The binder covered a largely helical surface of a DUF2200 domain-containing protein from Prevotellaceae, where a patch of methionine, valine and other nonpolar side chains was bordered by lysine and arginine. It was a 63-residue minibinder with two helices, the second of which supplied most of the starting contacts. All structures and binding outcomes described here were computational estimates, and none was measured experimentally.

Target sequence: MNVFEMKFAKVFPMLIAKAERKGRTREEVYELTEWLTGYSSDELDHLLNSDTTYGEFFDRAPRMNPARMNVKGRICGVRIEEIEDPKMRDMRVLDKLVDELAKGKPVEKILNL

Starting binder sequence: SLERLRRLQRRLKRLLKLLDKLQAMKANTKDGKRAKRLERQIEITEEAIFDAMYELAFAQQQQ

Predicted complex (target, then binder):
Amino acid sequence: MNVFEMKFAKVFPMLIAKAERKGRTREEVYELTEWLTGYSSDELDHLLNSDTTYGEFFDRAPRMNPARMNVKGRICGVRIEEIEDPKMRDMRVLDKLVDELAKGKPVEKILNL
Amino acid sequence: SLERLRRLQRRLKRLLKLLDKLQAMKANTKDGKRAKRLERQIEITEEAIFDAMYELAFAQQQQ
């Protein structure tokens, strides 16, 4: 099984659940995801009701935010800034954003707004 | 290596099956204490799935 062949509709609910367990909201996860990928909330809802793979989700993103290159630090023991593969890095950036949300950071601080 | 790649694939598959089972068990329980234990197990399993996804993706790119 290739990780990017997993369905978006399987993976994204796990990210949402991670945040919701810590008292954050689905809407906050959407905000982080929209910032990262340029998808709208309606497009994310559509993807959740589709067979779109996780790889296609990243490949078809309207506009990956250039500021995502400023996302640093560890997620699951790996430094994001050291990841060379762009798609793998983008996947781990989303993981990092949601992880910081789950740990209580306001969206504005996570996104350095 | 090919052996590590196959091990990671099997681990990810096992974790995904475990998650489905835990979610089904939680949906069927009426006991609040059991539901909380299952939610903790679901959380741990989802974290392990994310770790396995990264390791698998990285190993595949090293091919």

Each candidate was made from, and compared with, the best design up to that point, termed the incumbent. All mutations were in the binder.

The L56W mutation was predicted to be neutral. In the second helix, Leu56 had only grazed target Met1 and Val3, whereas tryptophan lay against target Asn2, Val3, Phe4 and Met88. Other contacts disappeared, including those of binder Leu12 with target Met1 and binder Met53 with target Val11. The larger ring may therefore have redistributed packing without improving it, and the starting design remained the incumbent.

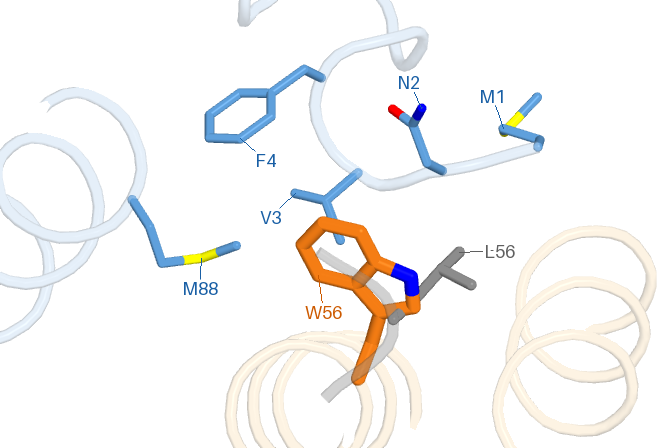
L56W beside target Met1, Asn2, Val3, Phe4 and Met88, with the old side chain in gray, the new one in orange and target residues in blue. Dashes in these pictures mark polar contacts in a single prediction; a bond that most other predictions lack is treated as absent in the text.

Q60R, near the binder's C terminus, was also predicted to be neutral. Glutamine and arginine both rested against target Asn2, and the added positive charge formed no salt bridge with the target. Gln60 was retained.

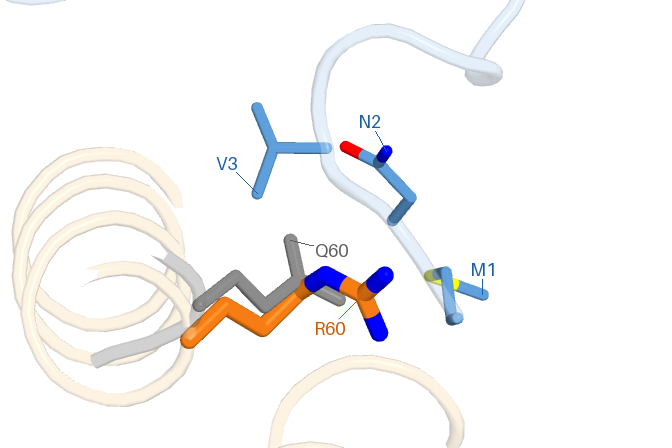
Q60R with target Met1, Asn2 and Val3.

The candidate carrying M53L was predicted to be deleterious and was set aside. From the second helix, Met53 had reached a nonpolar cluster formed by target Val3, Met6 and Val11. Leucine preserved the contacts with Val3 and Met6 but lost Val11, and binder Leu12 also parted from target Met1. Since both side chains are hydrophobic, the result suggested that shape mattered, with the longer, unbranched methionine fitting where leucine could not.

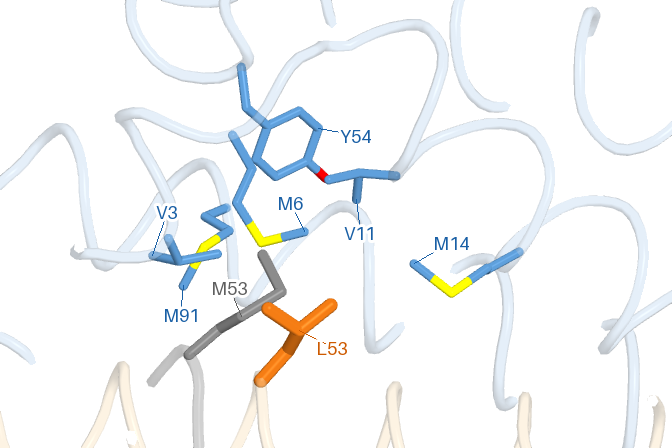
M53L among target residues including Val3, Met6, Val11, Met14 and Met91.

For Y54W, at the next position along the helix, the predicted effect was neutral. Binder Tyr54 had lain against target Met91 and Arg92. Tryptophan stayed on Arg92 but exchanged Met91 for Val78 in a target loop. The site appeared to accommodate a larger aromatic ring without profiting from it, and tyrosine was kept.

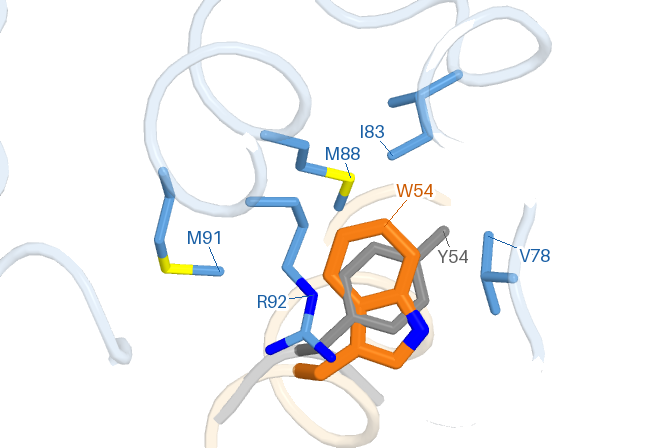
Y54W with target Val78, Ile83, Met88, Met91 and Arg92.

L56V was predicted to be beneficial. Where leucine had made only glancing contact with target Met1 and Val3, valine settled against Val3. Farther along the interface, binder Glu43 and Asp51 gained salt bridges to target Lys22 and Arg92, respectively, and binder Glu47 met target Lys18. Valine generally favors helices less than leucine does, so the gain may have come from a compact side chain letting the helix sit differently on the target. This candidate became the incumbent.

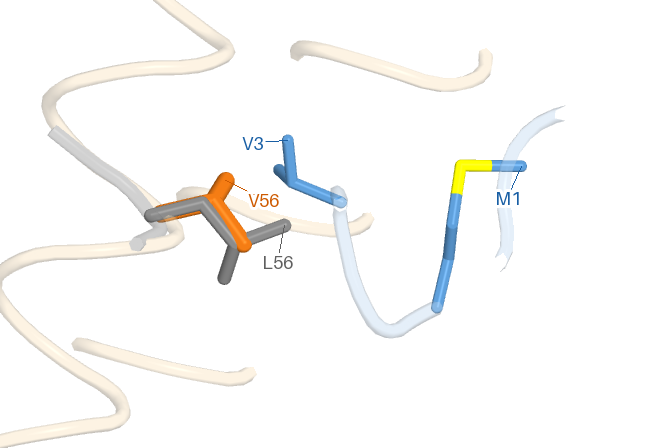
L56V next to target Met1 and Val3.

On the Val56 background, F58D was predicted to be neutral. Near the end of the second helix, the contact of Phe58 with target Met88 gave way to a salt bridge between Asp58 and target Arg92. Binder Tyr54 gained a contact with target Cys76 and a hydrogen bond to target Asp95, and binder Leu16 reached target Lys10. However, binder Glu43 and Glu47 lost their interactions with target Lys22 and Lys18. These changes may have offset one another, and the incumbent was unchanged.

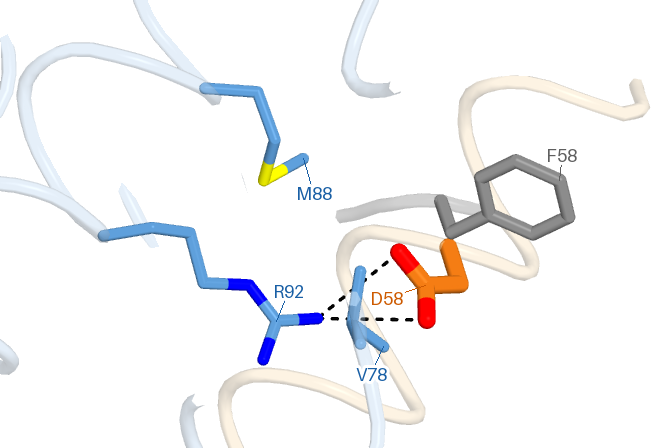
F58D with target Val78, Met88 and Arg92.

A neutral effect was predicted for K36A. Neither lysine nor alanine maintained contact with the target from this early part of the second helix, consistent with a position that contributed little to the interface. The mutation was not carried forward.

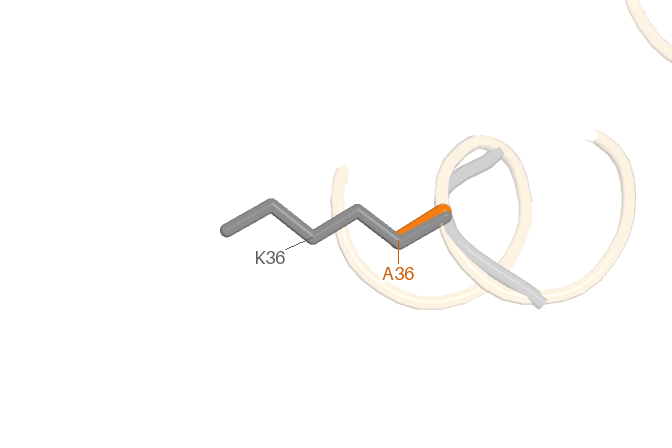
K36A on the binder, with no target residue near enough to be drawn.

The combination A57L + F58D + Q61A was predicted to be beneficial. In the incumbent, Ala57, Phe58 and Gln61 had all leaned on target Met88. Leu57 kept that contact and extended to target Val3, Phe4 and Met91, while Asp58 paired with target Arg92 and Ala61 only brushed Met88. Among the changes elsewhere, binder Phe50 gained a contact with target Val11, and binder Glu43 lost its salt bridge to target Lys22.

Fuller coverage of the nonpolar patch, with a charge pair at its edge, was a plausible explanation. Although F58D alone had been neutral, this comparison could not assign the gain to any one mutation. All three joined Val56 in the new incumbent.

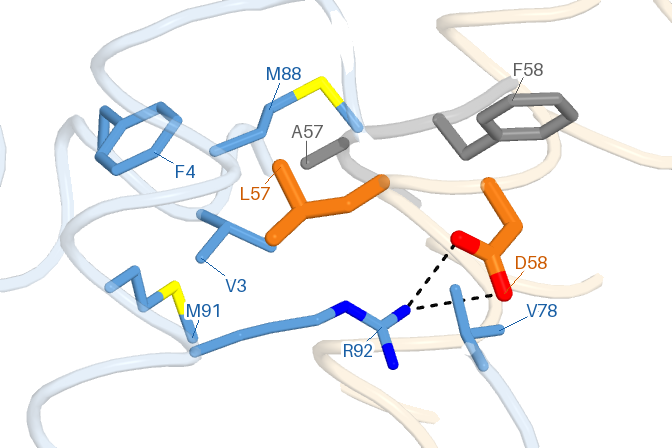
A57L + F58D with target Val3, Phe4, Val78, Met88, Met91 and Arg92.

F50G was predicted to be strongly deleterious. In the middle of the binding face, Phe50 had pressed against target Val11, Met14 and Leu15, whereas glycine made no lasting contact. Binder Met53 and Tyr54 also lost their packing against target Met91, and new interactions elsewhere, such as a salt bridge from binder Glu43 to target Arg21, did not compensate. Removing the ring probably left a gap in the hydrophobic center, and the flexibility of glycine may also have weakened the helix. Phe50 was retained.

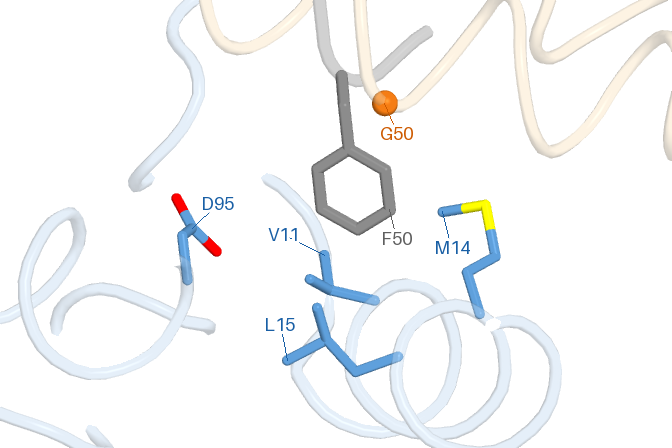
F50G facing target Val11, Met14, Leu15 and Asp95.

The prediction for E46M was also strongly deleterious. One helical turn before Phe50, binder Glu46 had combined packing against target Met14 with a salt bridge to target Arg21. Methionine kept the Met14 contact and added target Ala17 but could not pair with the arginine, and the salt bridge from binder Glu39 to Arg21 disappeared as well. Additional nonpolar contact thus seemed a poor substitute for charge complementarity at this edge of the site, and the candidate was dropped.

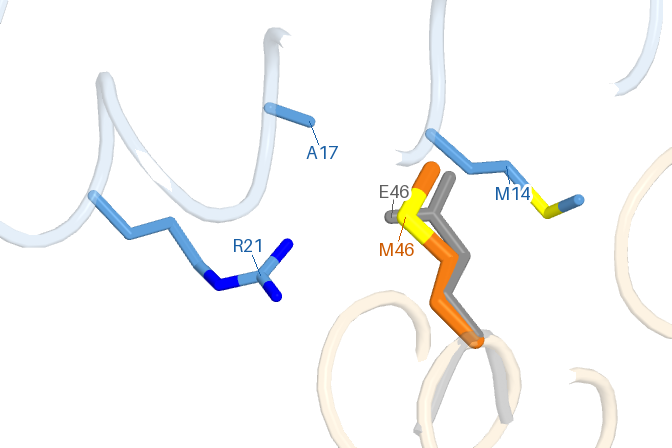
E46M with target Met14, Ala17 and Arg21.

K33G, early in the second helix, was predicted to be neutral. Neither residue engaged the target steadily, although binder Tyr54 picked up a distant contact with target Ile75. Glycine appeared tolerable here, in contrast to position 50, but it offered no advantage and Lys33 stayed.

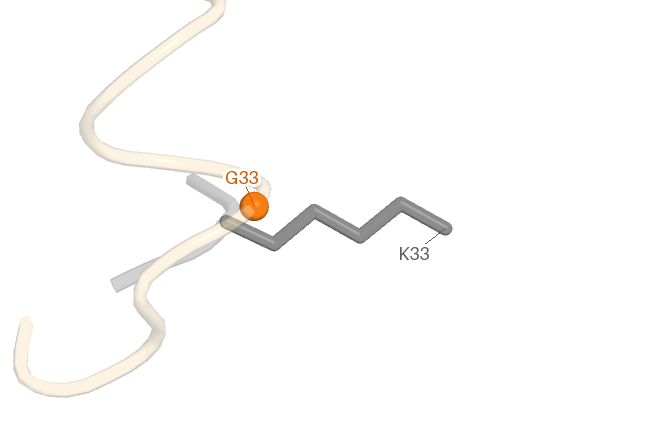
K33G on the binder, with no target residue within drawing range.

With D51F, the candidate was predicted to be neutral relative to the incumbent. Asp51, on the second helix, had only skimmed Cys76 in a target loop. Phenylalanine made fuller contact with that cysteine, but neighboring binder Phe50 lost target Val11. A peripheral gain may have been balanced by a central loss, and the mutation was not adopted.

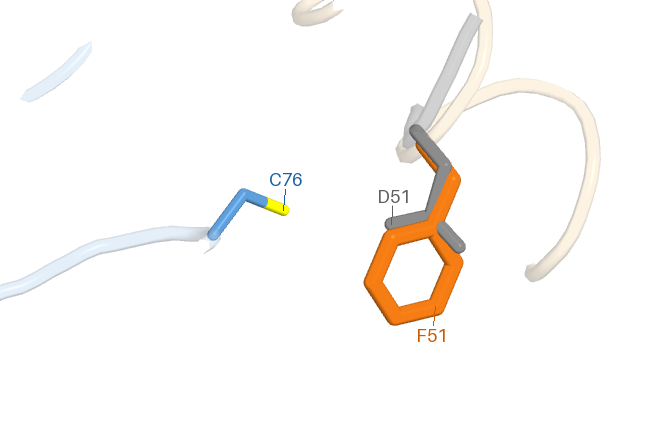
D51F beside target Cys76.

Taken together, I42L + Y54F + L57Q were predicted to be neutral. Binder position 42 remained at the fringe of target Arg21. Phe54 lacked the tyrosine's hydrogen bond to target Asp95, but it preserved the ring's packing, added target Ile75 and made a backbone hydrogen bond with target Arg92. Gln57 gave up target Val3, Phe4 and Met91, remaining on Met88 and hydrogen bonding to Arg92. New interactions may have made up for lost ones, but the individual effects could not be separated. The incumbent stood.

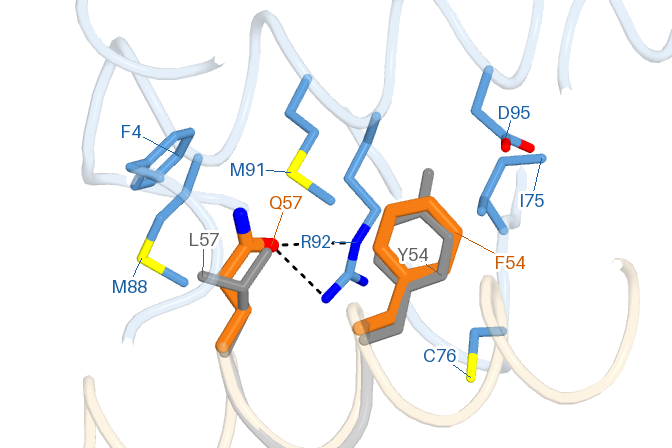
Y54F + L57Q with target Phe4, Ile75, Cys76, Met88, Met91, Arg92 and Asp95.

The charge reversal D51K was predicted to be beneficial. Lysine, like aspartate, made only marginal contact with target Cys76, while binder Tyr54 gained a contact with target Ile75. The contacts did not explain the improvement, since the same Ile75 contact had accompanied the neutral K33G. Nor did removal of the negative charge seem sufficient, given the neutral D51F. Longer-range electrostatics or the greater helix propensity of lysine may have contributed. Lys51 was carried into the new incumbent.

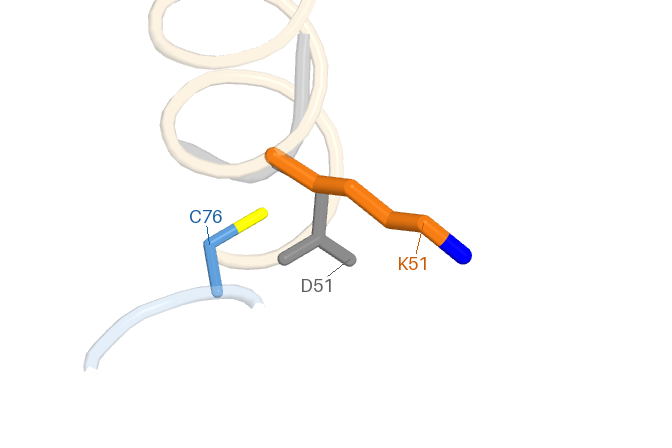
D51K beside target Cys76.

L57D was predicted to be deleterious. In this incumbent Leu57 lay against target Val3, Phe4 and Met91. Aspartate contacted target Met88 and Met91 and formed a salt bridge with target Arg92, but it lost Val3 and Phe4. Binder Phe50, Met53 and Tyr54 also lost target Val11, Met91 and Ile75, respectively. The new charge pair apparently did not repay the lost packing and the cost of placing a carboxylate among nonpolar groups. Leu57 was kept.

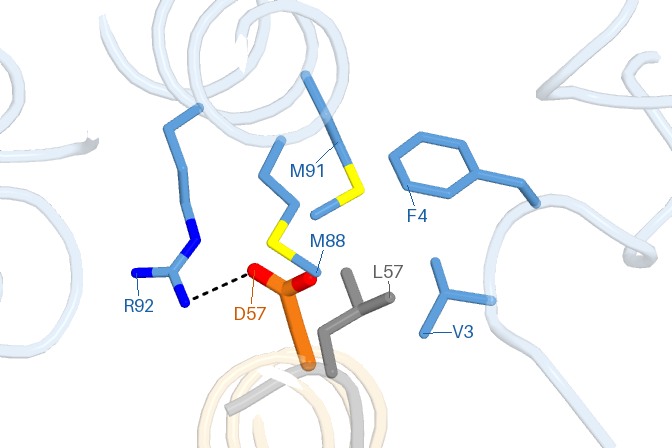
L57D among target Val3, Phe4, Met88, Met91 and Arg92.

A strongly deleterious effect was predicted for M53Q. Met53 had spanned target Val3, Met6, Val11 and Met91, of which glutamine retained only Val3. Binder Leu12, Leu16 and Phe50 also separated from target Met1, Lys10 and Val11, respectively. Glutamine is similar to methionine in length but ends in a polar amide that is costly to bury. Together with M53L, this suggested that the position needed both reach and nonpolar character, and Met53 remained in place.

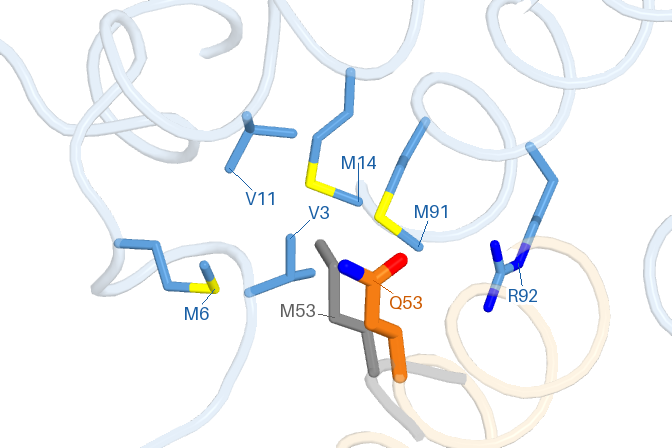
M53Q with target Val3, Met6, Val11, Met14, Met91 and Arg92.

D58F, which restored the starting residue, was predicted to be deleterious. The salt bridge to target Arg92 was lost, and phenylalanine found no stable contact in its place. Binder Leu57 gained target Met88, while binder Phe50 lost target Val11. This candidate isolated a contribution from Asp58, which was retained. The exchange may have been neutral in the earlier background because Phe58 then had a contact of its own with Met88, which it did not recover here.

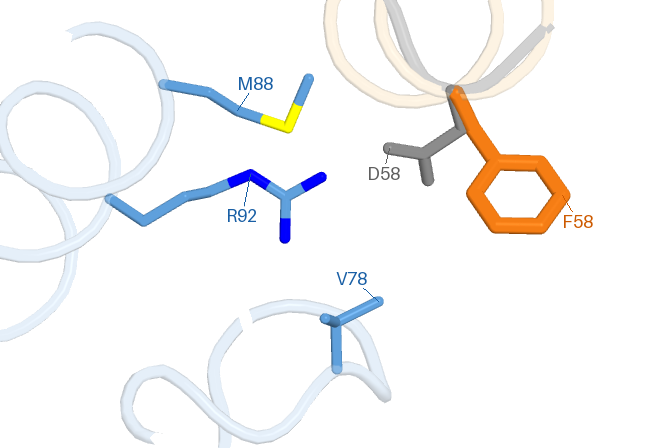
D58F with target Val78, Met88 and Arg92.

The best design of the series carried D51K + L56V + A57L + F58D + Q61A. It was predicted to bind far better than the starting design, and its interface was modelled with confidence.

Final binder sequence: SLERLRRLQRRLKRLLKLLDKLQAMKANTKDGKRAKRLERQIEITEEAIFKAMYEVLDAQAQQ

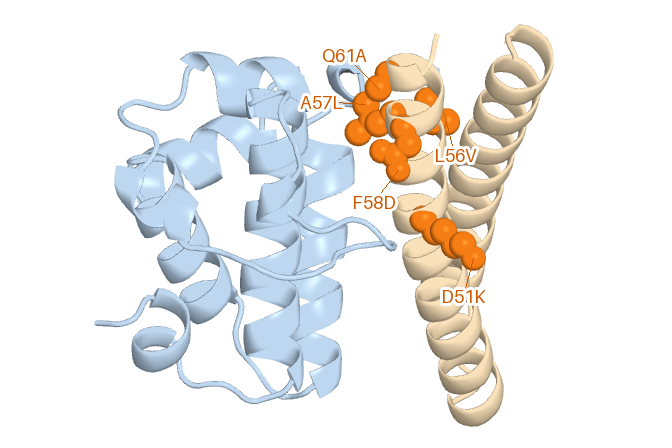
The whole final complex, with the target in pale blue, the binder in pale orange and the side chains that differ from the start as orange spheres.

Overall, the predictions favored a binder with a closely fitted hydrophobic center and acidic residues facing the target's basic rim. The center relied on a large nonpolar side chain, Phe50, over target Val11, Met14 and Leu15, and on the long, flexible Met53 among target Val3, Met6, Val11 and Met91. Beside them, compact Val56 was preferred to leucine against target Val3. Leu57 covered target Val3, Phe4 and Met91, although glutamine was tolerated there in one combination. Binder position 54 accepted each aromatic ring tried near target Arg92, and position 51 favored lysine for reasons the contacts left open. At the rim, the predictions supported pairing binder Glu46 with target Arg21 and, in the final background, binder Asp58 with target Arg92. Binder Leu12, Leu16, Asp20, Glu39 and Ile49 also lined the interface but were not varied.

The predictions most strongly disfavored removing the side chain at position 50, making position 53 polar, or exchanging the acid at position 46 for methionine. They also disfavored leucine at position 53, aspartate at position 57 and a return to phenylalanine at position 58. Extra aromatic bulk at positions 51, 54 and 56 brought no predicted gain, and neither did the mutations away from the binding face.